Recognition of an RCK N-terminal domain by a minibinder

A protein surface that mixes hydrocarbon with charged and polar groups poses a double problem: a partner must cover the nonpolar side chains while replacing the hydrogen bonds that buried polar groups once made with water. The site considered here, on a bacterial RCK N-terminal domain-containing protein, was of this kind, with leucine and methionine lying among asparagine, aspartate and arginine.

Target sequence: MKVVILGCGRSGASLALQLAAMNHQVTVIEKSPESLRRLGKTYPCRIVLGNGLDLDTLEKADIKDCNAFFAMTRGDNTNLMAAQIVQRNFRVERVAVKVADPLRAEAYRKLGLFTINAAALLAGMCRDWLLGEEFKPIDHYNVDGVEVEL

Starting minibinder, 73 residues: MNLTVDQMRKIVKKHSPGADEDEFDEHASALKQHGYIDENNKQLDLEMVVLLAFLMAEDDKAYQAILKDIAKY

The two are predicted to dock like this:
């Protein structure tokens, strides 16, 4: 598959390396060149330096020809804005979004985006571990979260 | 819509004063690049305006207040 990953933090870099090892065609968009070190000395994927919200950056990444897009930056707002642009303007079928805020993750689930609620997943797994319960599928934890304000 | 970027900025600042102004500008610029804001800085797409309101609101109360003001346009 052709895959575009926005963000080369720990989760984005790990996903890129795993998919590249499975022979997928991976492009990583990252605005911070120093973050690329997470991919190692020989990049197993194509790199586009730039802001993932910018039209020019998305075009350089061949976004209209990709099979899946992952918004994996540290910023929920950037991830959600990029995901909506990619889904609506470029009609990418498979769009996944990392969202740290449970309220935003839930809201965008209702609007049809595949969100991964890292906080709810972590909290739910810790709770089940404490209670001696078996771990559940990711989708169970994603929607099982409790709203937390900051 | 009959809502400009400057009017949207004022509505966001009014109800969510802690919102990051640079982030607002980045999102507005992206919306313009992708055809959701025209050459006169008018918002063209209600769903993207609602998205911008949701992203910039500090809490649900601010979000609902922003939507209420947007509806006046």
């Amino acid at each position: 598959m052709k895959v575009v990953i926005l963000g080369c933090g720990r989760s984005g870099a790990s996903l890129a390396l795993q998919l590249a090892a499975m022979n997928h065609q991976v492009t990583v968009i990252e605005k911070s060149p120093e973050s690329l070190r997470r991919l190692g000395k020989t990049y197993p994927c194509r790199i586009v330096l730039g802001n993932g919200l910018d039209l020019d950056t998305l075009e350089k990444a061949d976004i209209k020809d990709c099979n899946a897009f992952f918004a994996m930056t540290r910023g929920d707002n950037t991830n959600l804005m990029a995901a909506q642009i990619v889904q609506r303007n470029f009609r990418v079928e498979r769009v996944a979004v990392k969202v740290a805020d449970p309220l935003r993750a839930e809201a965008y689930r209702k609007l049809g985006l595949f969100t991964i609620n890292a906080a709810a997943l972590l909290a739910g797994m810790c709770r089940d571990w404490l209670l001696g319960e078996e771990f559940k599928p990711i989708d169970h934890y994603n929607v099982d979260g409790v709203e937390v304000e900051l | 819509m009959n809502l400009t970027v400057d009017q949207m900025r004022k509505i966001v600042k009014k109800h969510s004063p802690g919102a990051d102004e640079d982030e607002f500008d980045e999102h507005a610029s992206a919306l313009k690049q992708h055809g959701y804001i025209d050459e006169n800085n008018k918002q063209l797409d209600l769903e993207m305006v609602v998205l911008l309101a949701f992203l910039m609101a500090e809490d649900d109360k601010a979000y609902q207040a922003i939507l209420k003001d947007i509806a006046k346009y």

All structures, and all judgments of whether binding rose or fell, were computed rather than measured. The binder met the target mainly through its second and third helices. Each design was made from, and compared with, the current lead, which was initially the starting sequence.

Design 1. L31F and E47T were introduced together. Binder L31, in helix 2, had touched target M81, while E47, in helix 3, had formed a salt bridge with target R88. This form of the binder was predicted to grip the target far less tightly. No reliable complex emerged, and crowding by the ring could not be separated from loss of the charge.

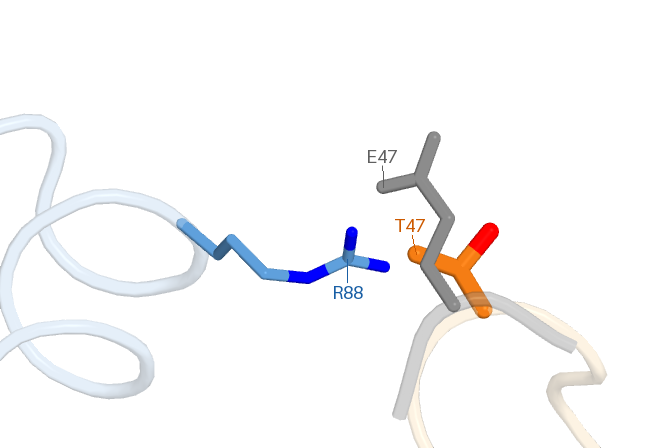
E47T beside target R88, with the old side chain gray, the new one orange and target residues blue. Throughout, dashed lines are the polar contacts of just the one model drawn; the text follows the consensus of the predictions, so the two can differ.

Design 2. Q33K was paired with M48P. Binder Q33, in helix 2, had hydrogen-bonded to target D54 and the backbone of target L55, and M48 had rested against target R88. The variant's modelled grip was much looser, and its placement was uncertain. Proline may have distorted helix 3, although the lysine could also have contributed.

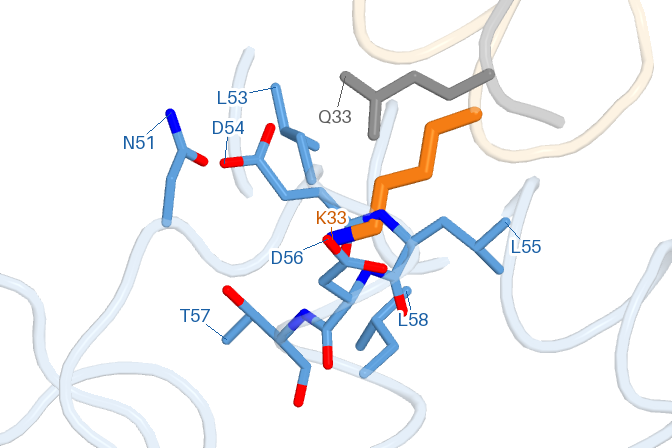
Q33K, superposed on the earlier pose, near target L53, D54 and L55.

Design 3. D45Q replaced a binder loop aspartate that had formed a salt bridge with target R88. The mutation appeared to impair predicted binding. Q45 made no persistent contact with the target, suggesting that a neutral amide could not hold the arginine as the carboxylate had.

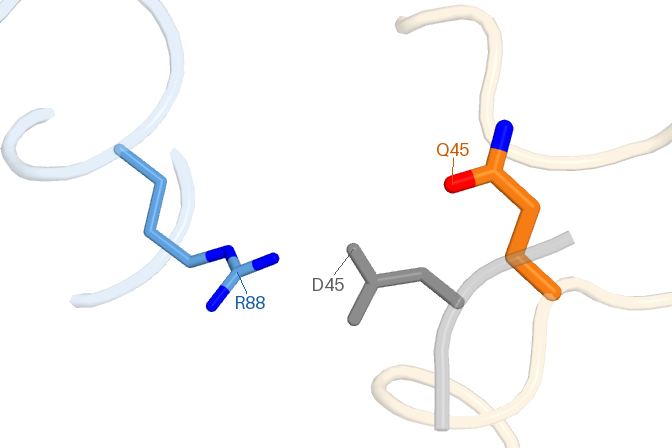
D45Q beside target R88.

Design 4. H34F altered a helix 2 histidine that had hydrogen-bonded to the backbone of target L53 and lain against target L55, I85 and F90. The H34F form was computed to grip less tightly. Phenylalanine kept those nonpolar neighbours and reached target N89, but the hydrogen bond disappeared, as did the contact between binder A30 and target L53. A more hydrophobic ring apparently did not repay the loss of a polar anchor.

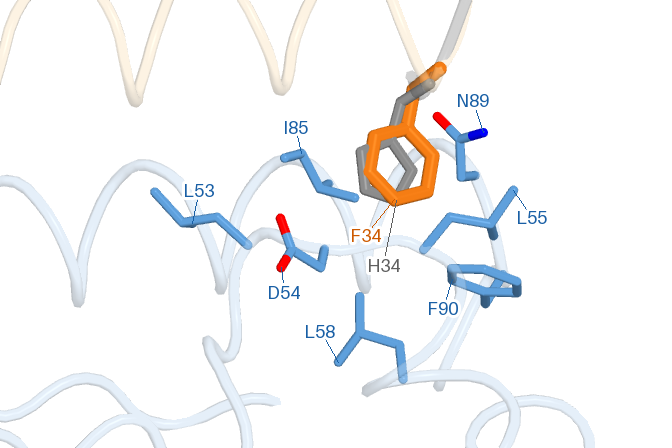
H34F among target L53, L55, I85, N89 and F90.

Design 5. H34L put an aliphatic side chain at the same position, where histidine had combined a backbone hydrogen bond with nonpolar packing. The predicted grip was far looser than before. No dependable pose was available to explain this, but leucine, like phenylalanine, lacks a nitrogen for that bond.

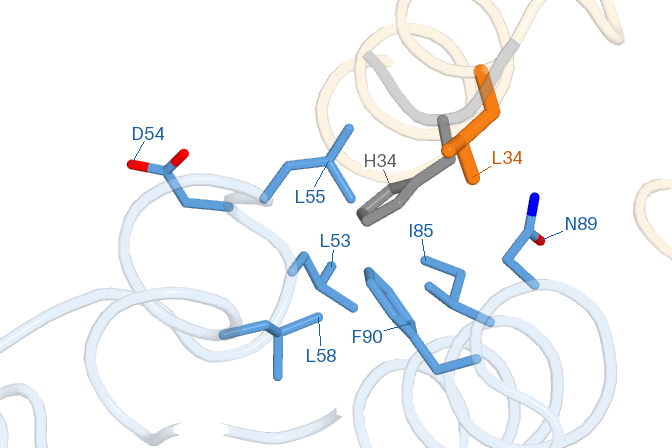
H34L among target L53, L55, I85 and F90.

Design 6. Q33F and E47R changed the binder's hydrogen-bonding partner for target D54 and L55 and one of its acidic partners for target R88. The pair appeared to impair modelled binding severely, leaving no well-defined complex. Phenylalanine cannot reproduce an amide's hydrogen bonds, and arginine might have repelled R88, so either could have been responsible.

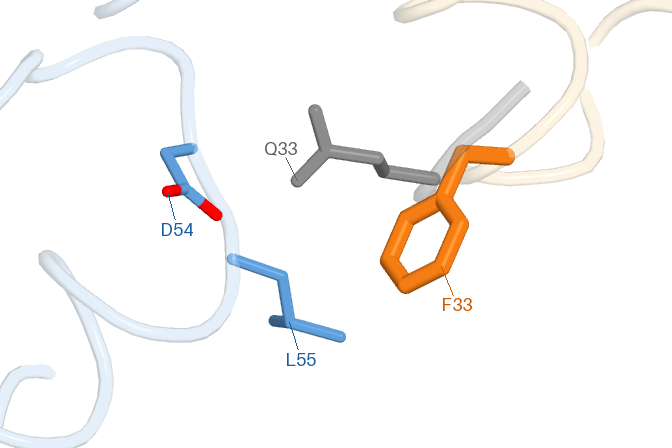
Q33F beside target D54 and L55.

Design 7. E23Q accompanied M48I. Binder E23, in helix 2, had lain against and hydrogen-bonded to target N77, while M48 had touched target R88. This form was expected to grip far less tightly, and it could not be placed reliably. The loss of a charged acceptor and the entry of a β-branched residue into a helix were both plausible causes.

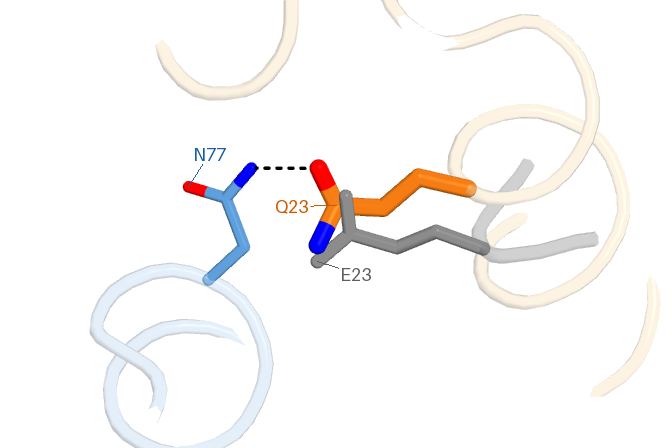
E23Q beside target N77.

Design 8. H27Y and L31D altered successive turns of helix 2, where H27 had touched target N77 and M81, and L31 had also met M81. The variant's computed grip was much looser, with no settled binding geometry. A carboxylate would probably be costly to bury against methionine, but the tyrosine's own effect remained unknown.

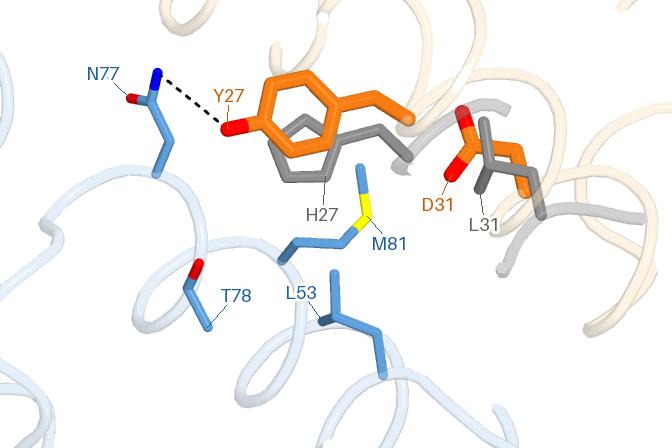
H27Y and L31D near target L53, N77, T78 and M81.

Design 9. F54M exchanged a helix 3 ring that had spanned target R104, A107 and Y108. The mutation appeared to weaken predicted binding. Methionine retained only Y108, which suggested that a narrow, flexible chain covered this patch less well than a broad ring.

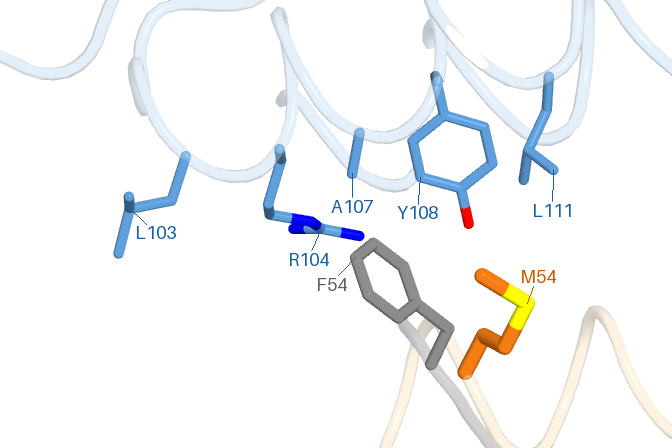
F54M near target R104, A107 and Y108.

Design 10. E47S shortened the binder glutamate that had lain along target R88 and paired with its charge. The E47S form was predicted to grip less tightly. Serine still hydrogen-bonded to R88, but a neutral bond seemed an incomplete substitute for the salt bridge and its accompanying packing.

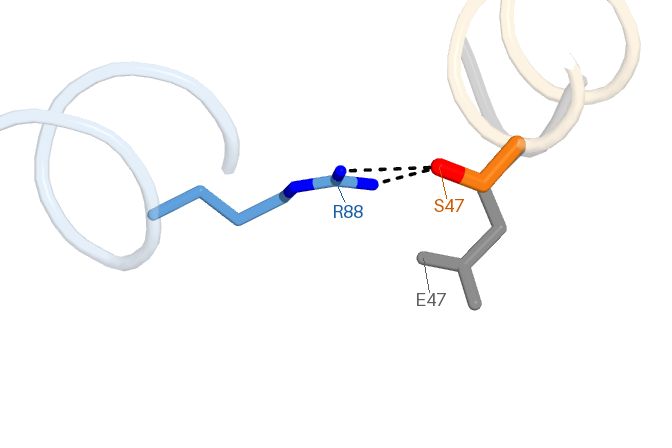
E47S beside target R88.

Design 11. Q33D placed an acid where the binder's amide had bonded to target D54 and the backbone of target L55. The modelled grip was far looser than before, and no trustworthy pose was found. Aspartate may have been too short to make the same bonds, and its charge would be expected to repel D54.

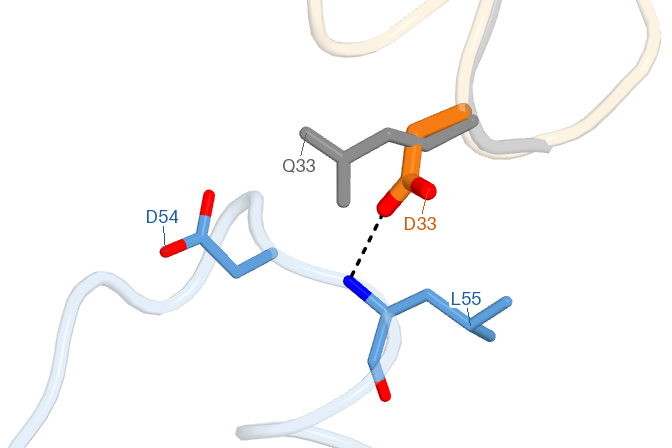
Q33D beside target D54 and L55.

Design 12. D45W and E47D changed both binder acids that had formed salt bridges with target R88. Together they appeared to impair computed binding greatly. The geometry was unresolved, but replacing one carboxylate with a bulky indole and shortening the reach of the other probably left the arginine poorly paired.

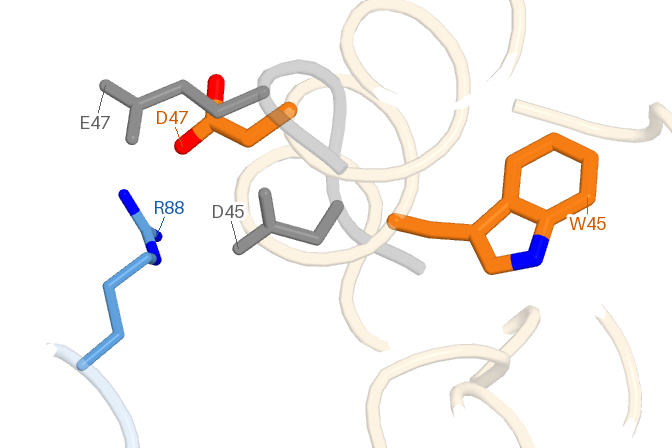
D45W and E47D around target R88.

Design 13. Y36P was combined with L55G. Binder Y36, in a loop, had touched target N89. Binder L55, in helix 3, had nestled against target N77, L80 and M81, with backbone hydrogen bonds to target N77 and R104. This form was predicted to grip far less tightly and had no reliable placement. Both mutations removed contact surface and changed backbone flexibility, so neither could be singled out.

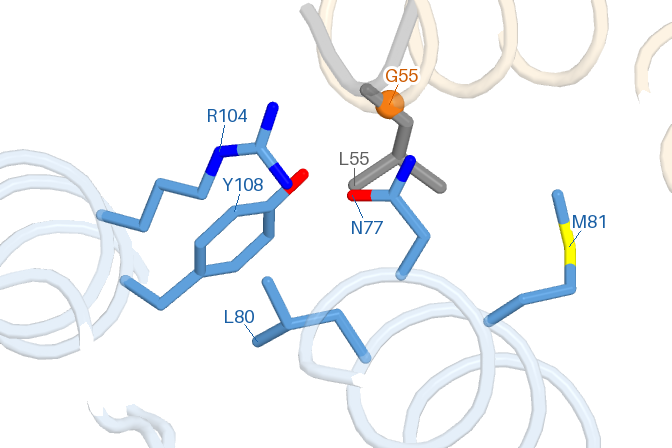
Binder L55G, superposed on the earlier pose, near target N77, L80, M81 and R104.

Design 14. L55T changed only the binder leucine that had met target N77, L80 and M81. The variant's expected grip was looser than before. Threonine preserved the backbone hydrogen bonds and the contact with N77 but no longer reached L80 or M81, implying that leucine's nonpolar bulk mattered in itself.

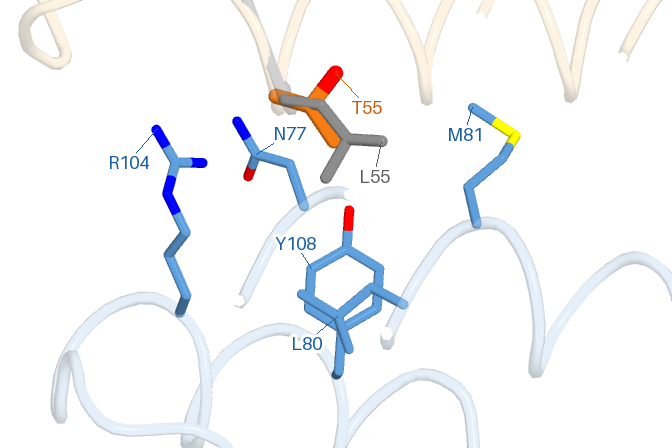
Binder L55T near target N77, L80, M81 and R104.

Design 15. A57W enlarged a binder loop residue that had only grazed target R104. The mutation appeared to impair predicted binding sharply. Tryptophan settled against target L103 and R104, but binder D45 and M48 both lost hold of target R88. Accommodating the indole may have shifted the binder away from more valuable interactions.

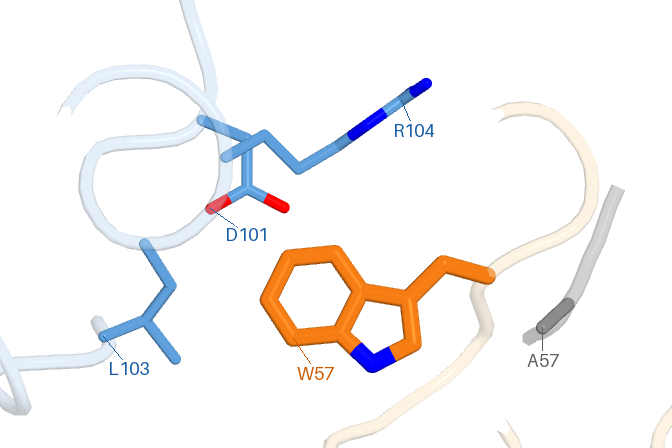
A57W near target D101, L103 and R104.

Design 16. H27F and L51F were made in the starting sequence, still the current lead. Binder H27 had touched target N77 and M81, and L51, in helix 3, had touched target M81, Q84 and Y108. This form was predicted to grip far more tightly and became the current lead. Both rings kept the earlier contacts, with F27 adding target L53 and T78, and F51 adding target L80 and L113. Binder F54 traded target R104 for L111, while binder L55 gave up its backbone bonds to target N77 and R104 and instead bonded to and leaned on target Y108. Fuller coverage of the nonpolar surface around M81 probably explained the gain, although neither mutation was examined alone.

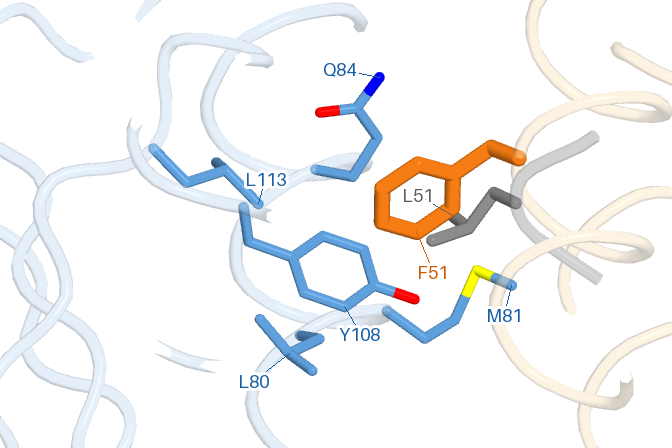
L51F among target L80, M81, Q84, Y108 and L113.

Design 17. E23K and M48A were added to the current lead, in which E23 had hydrogen-bonded to target N77 and M48 had lain against target Q84 and R88. The variant's computed grip was much looser, and no credible complex formed. Lysine cannot accept a hydrogen bond as glutamate does, and alanine offers little packing surface; either change might have accounted for the decline.

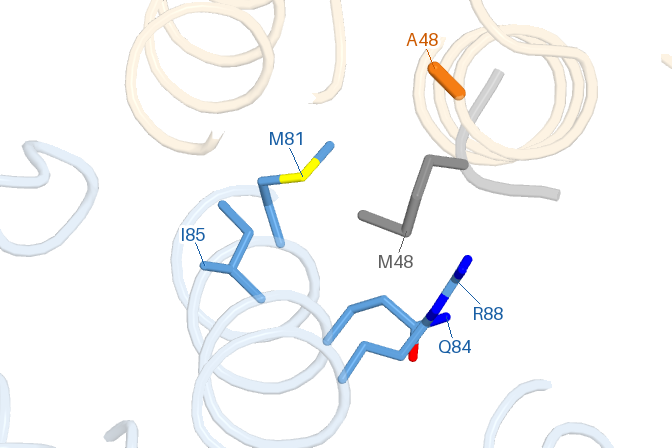
M48A, superposed on the earlier pose, near target M81, Q84, I85 and R88.

Design 18. H34L was tried with F27 and F51 present. Here binder H34 had hydrogen-bonded to target N89 and the backbone of target L53, and had touched target L55, I85 and F90. The mutation appeared to impair modelled binding. Leucine lay against target L55, I85 and N89 but lost the hydrogen bonds and F90, and binder Y36 parted from N89. The penalty was milder than in design 5, perhaps because the added rings helped hold the binder in place.

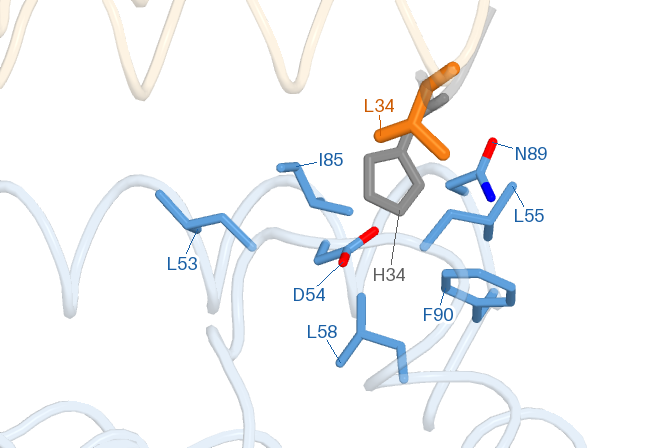
H34L near target L53, L55, I85, N89 and F90.

Design 19. Q43F changed a binder loop residue that had made no lasting contact with the target. The Q43F form was predicted to grip more tightly and became the current lead. F43 likewise had no stable target partner. Elsewhere, the backbones of binder F54 and L55 gained hydrogen bonds to target R104 and N77 respectively, while target Y108 lost its contact with binder F51 and its bond to the binder L55 backbone. The effect may have been indirect, and the contacts did not explain it.

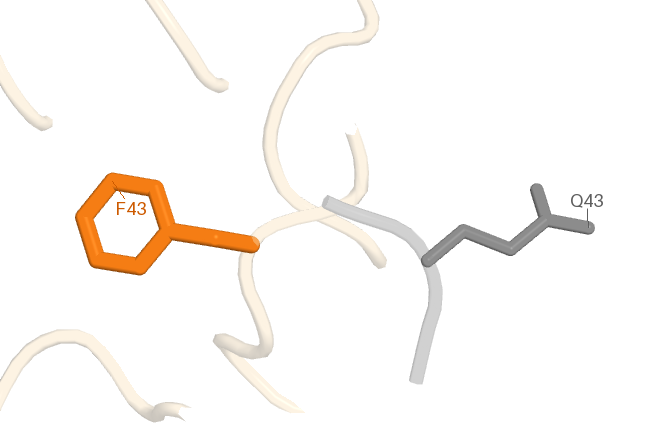
Q43F, with the earlier binder superposed on the new pose and no target residue near enough to be drawn.

The best design overall carried H27F, Q43F and L51F. It was predicted to bind far better than the starting sequence, through a confidently modelled interface.

Final sequence: MNLTVDQMRKIVKKHSPGADEDEFDEFASALKQHGYIDENNKFLDLEMVVFLAFLMAEDDKAYQAILKDIAKY

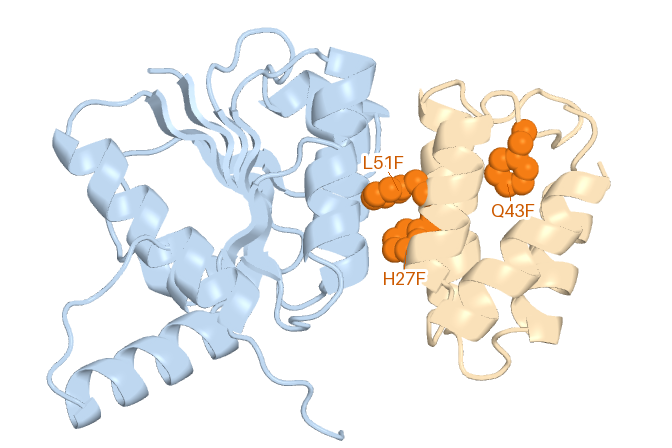
The whole final complex, with the target pale blue, the binder pale orange and the side chains that differ from the start as orange spheres.

The predictions favored a well-filled nonpolar centre with a chemically matched rim. At the centre, phenylalanines at binder positions 27 and 51, supported only as a pair, covered the surface around target M81 alongside binder L31. Binder position 55 did better with leucine, which reached target L80 and M81, and position 54 with a broad ring over target R104, A107 and Y108. Phenylalanine was also favored at loop position 43, for reasons that remained unclear.

At the rim, the predictions favored binder D45 and E47 as acidic partners for target R88, a neutral amide at position 33 for target D54 and the adjoining backbone, and histidine at position 34, where it could both pack and hydrogen-bond. Binder E23, Y36 and M48 were retained, though they had been varied only in double mutants. The changes to avoid were neutralizing the acids beside target R88, setting an acid against target D54, making binder position 34 purely nonpolar, trimming the side chains at binder positions 54 and 55, and adding a bulky ring at position 57.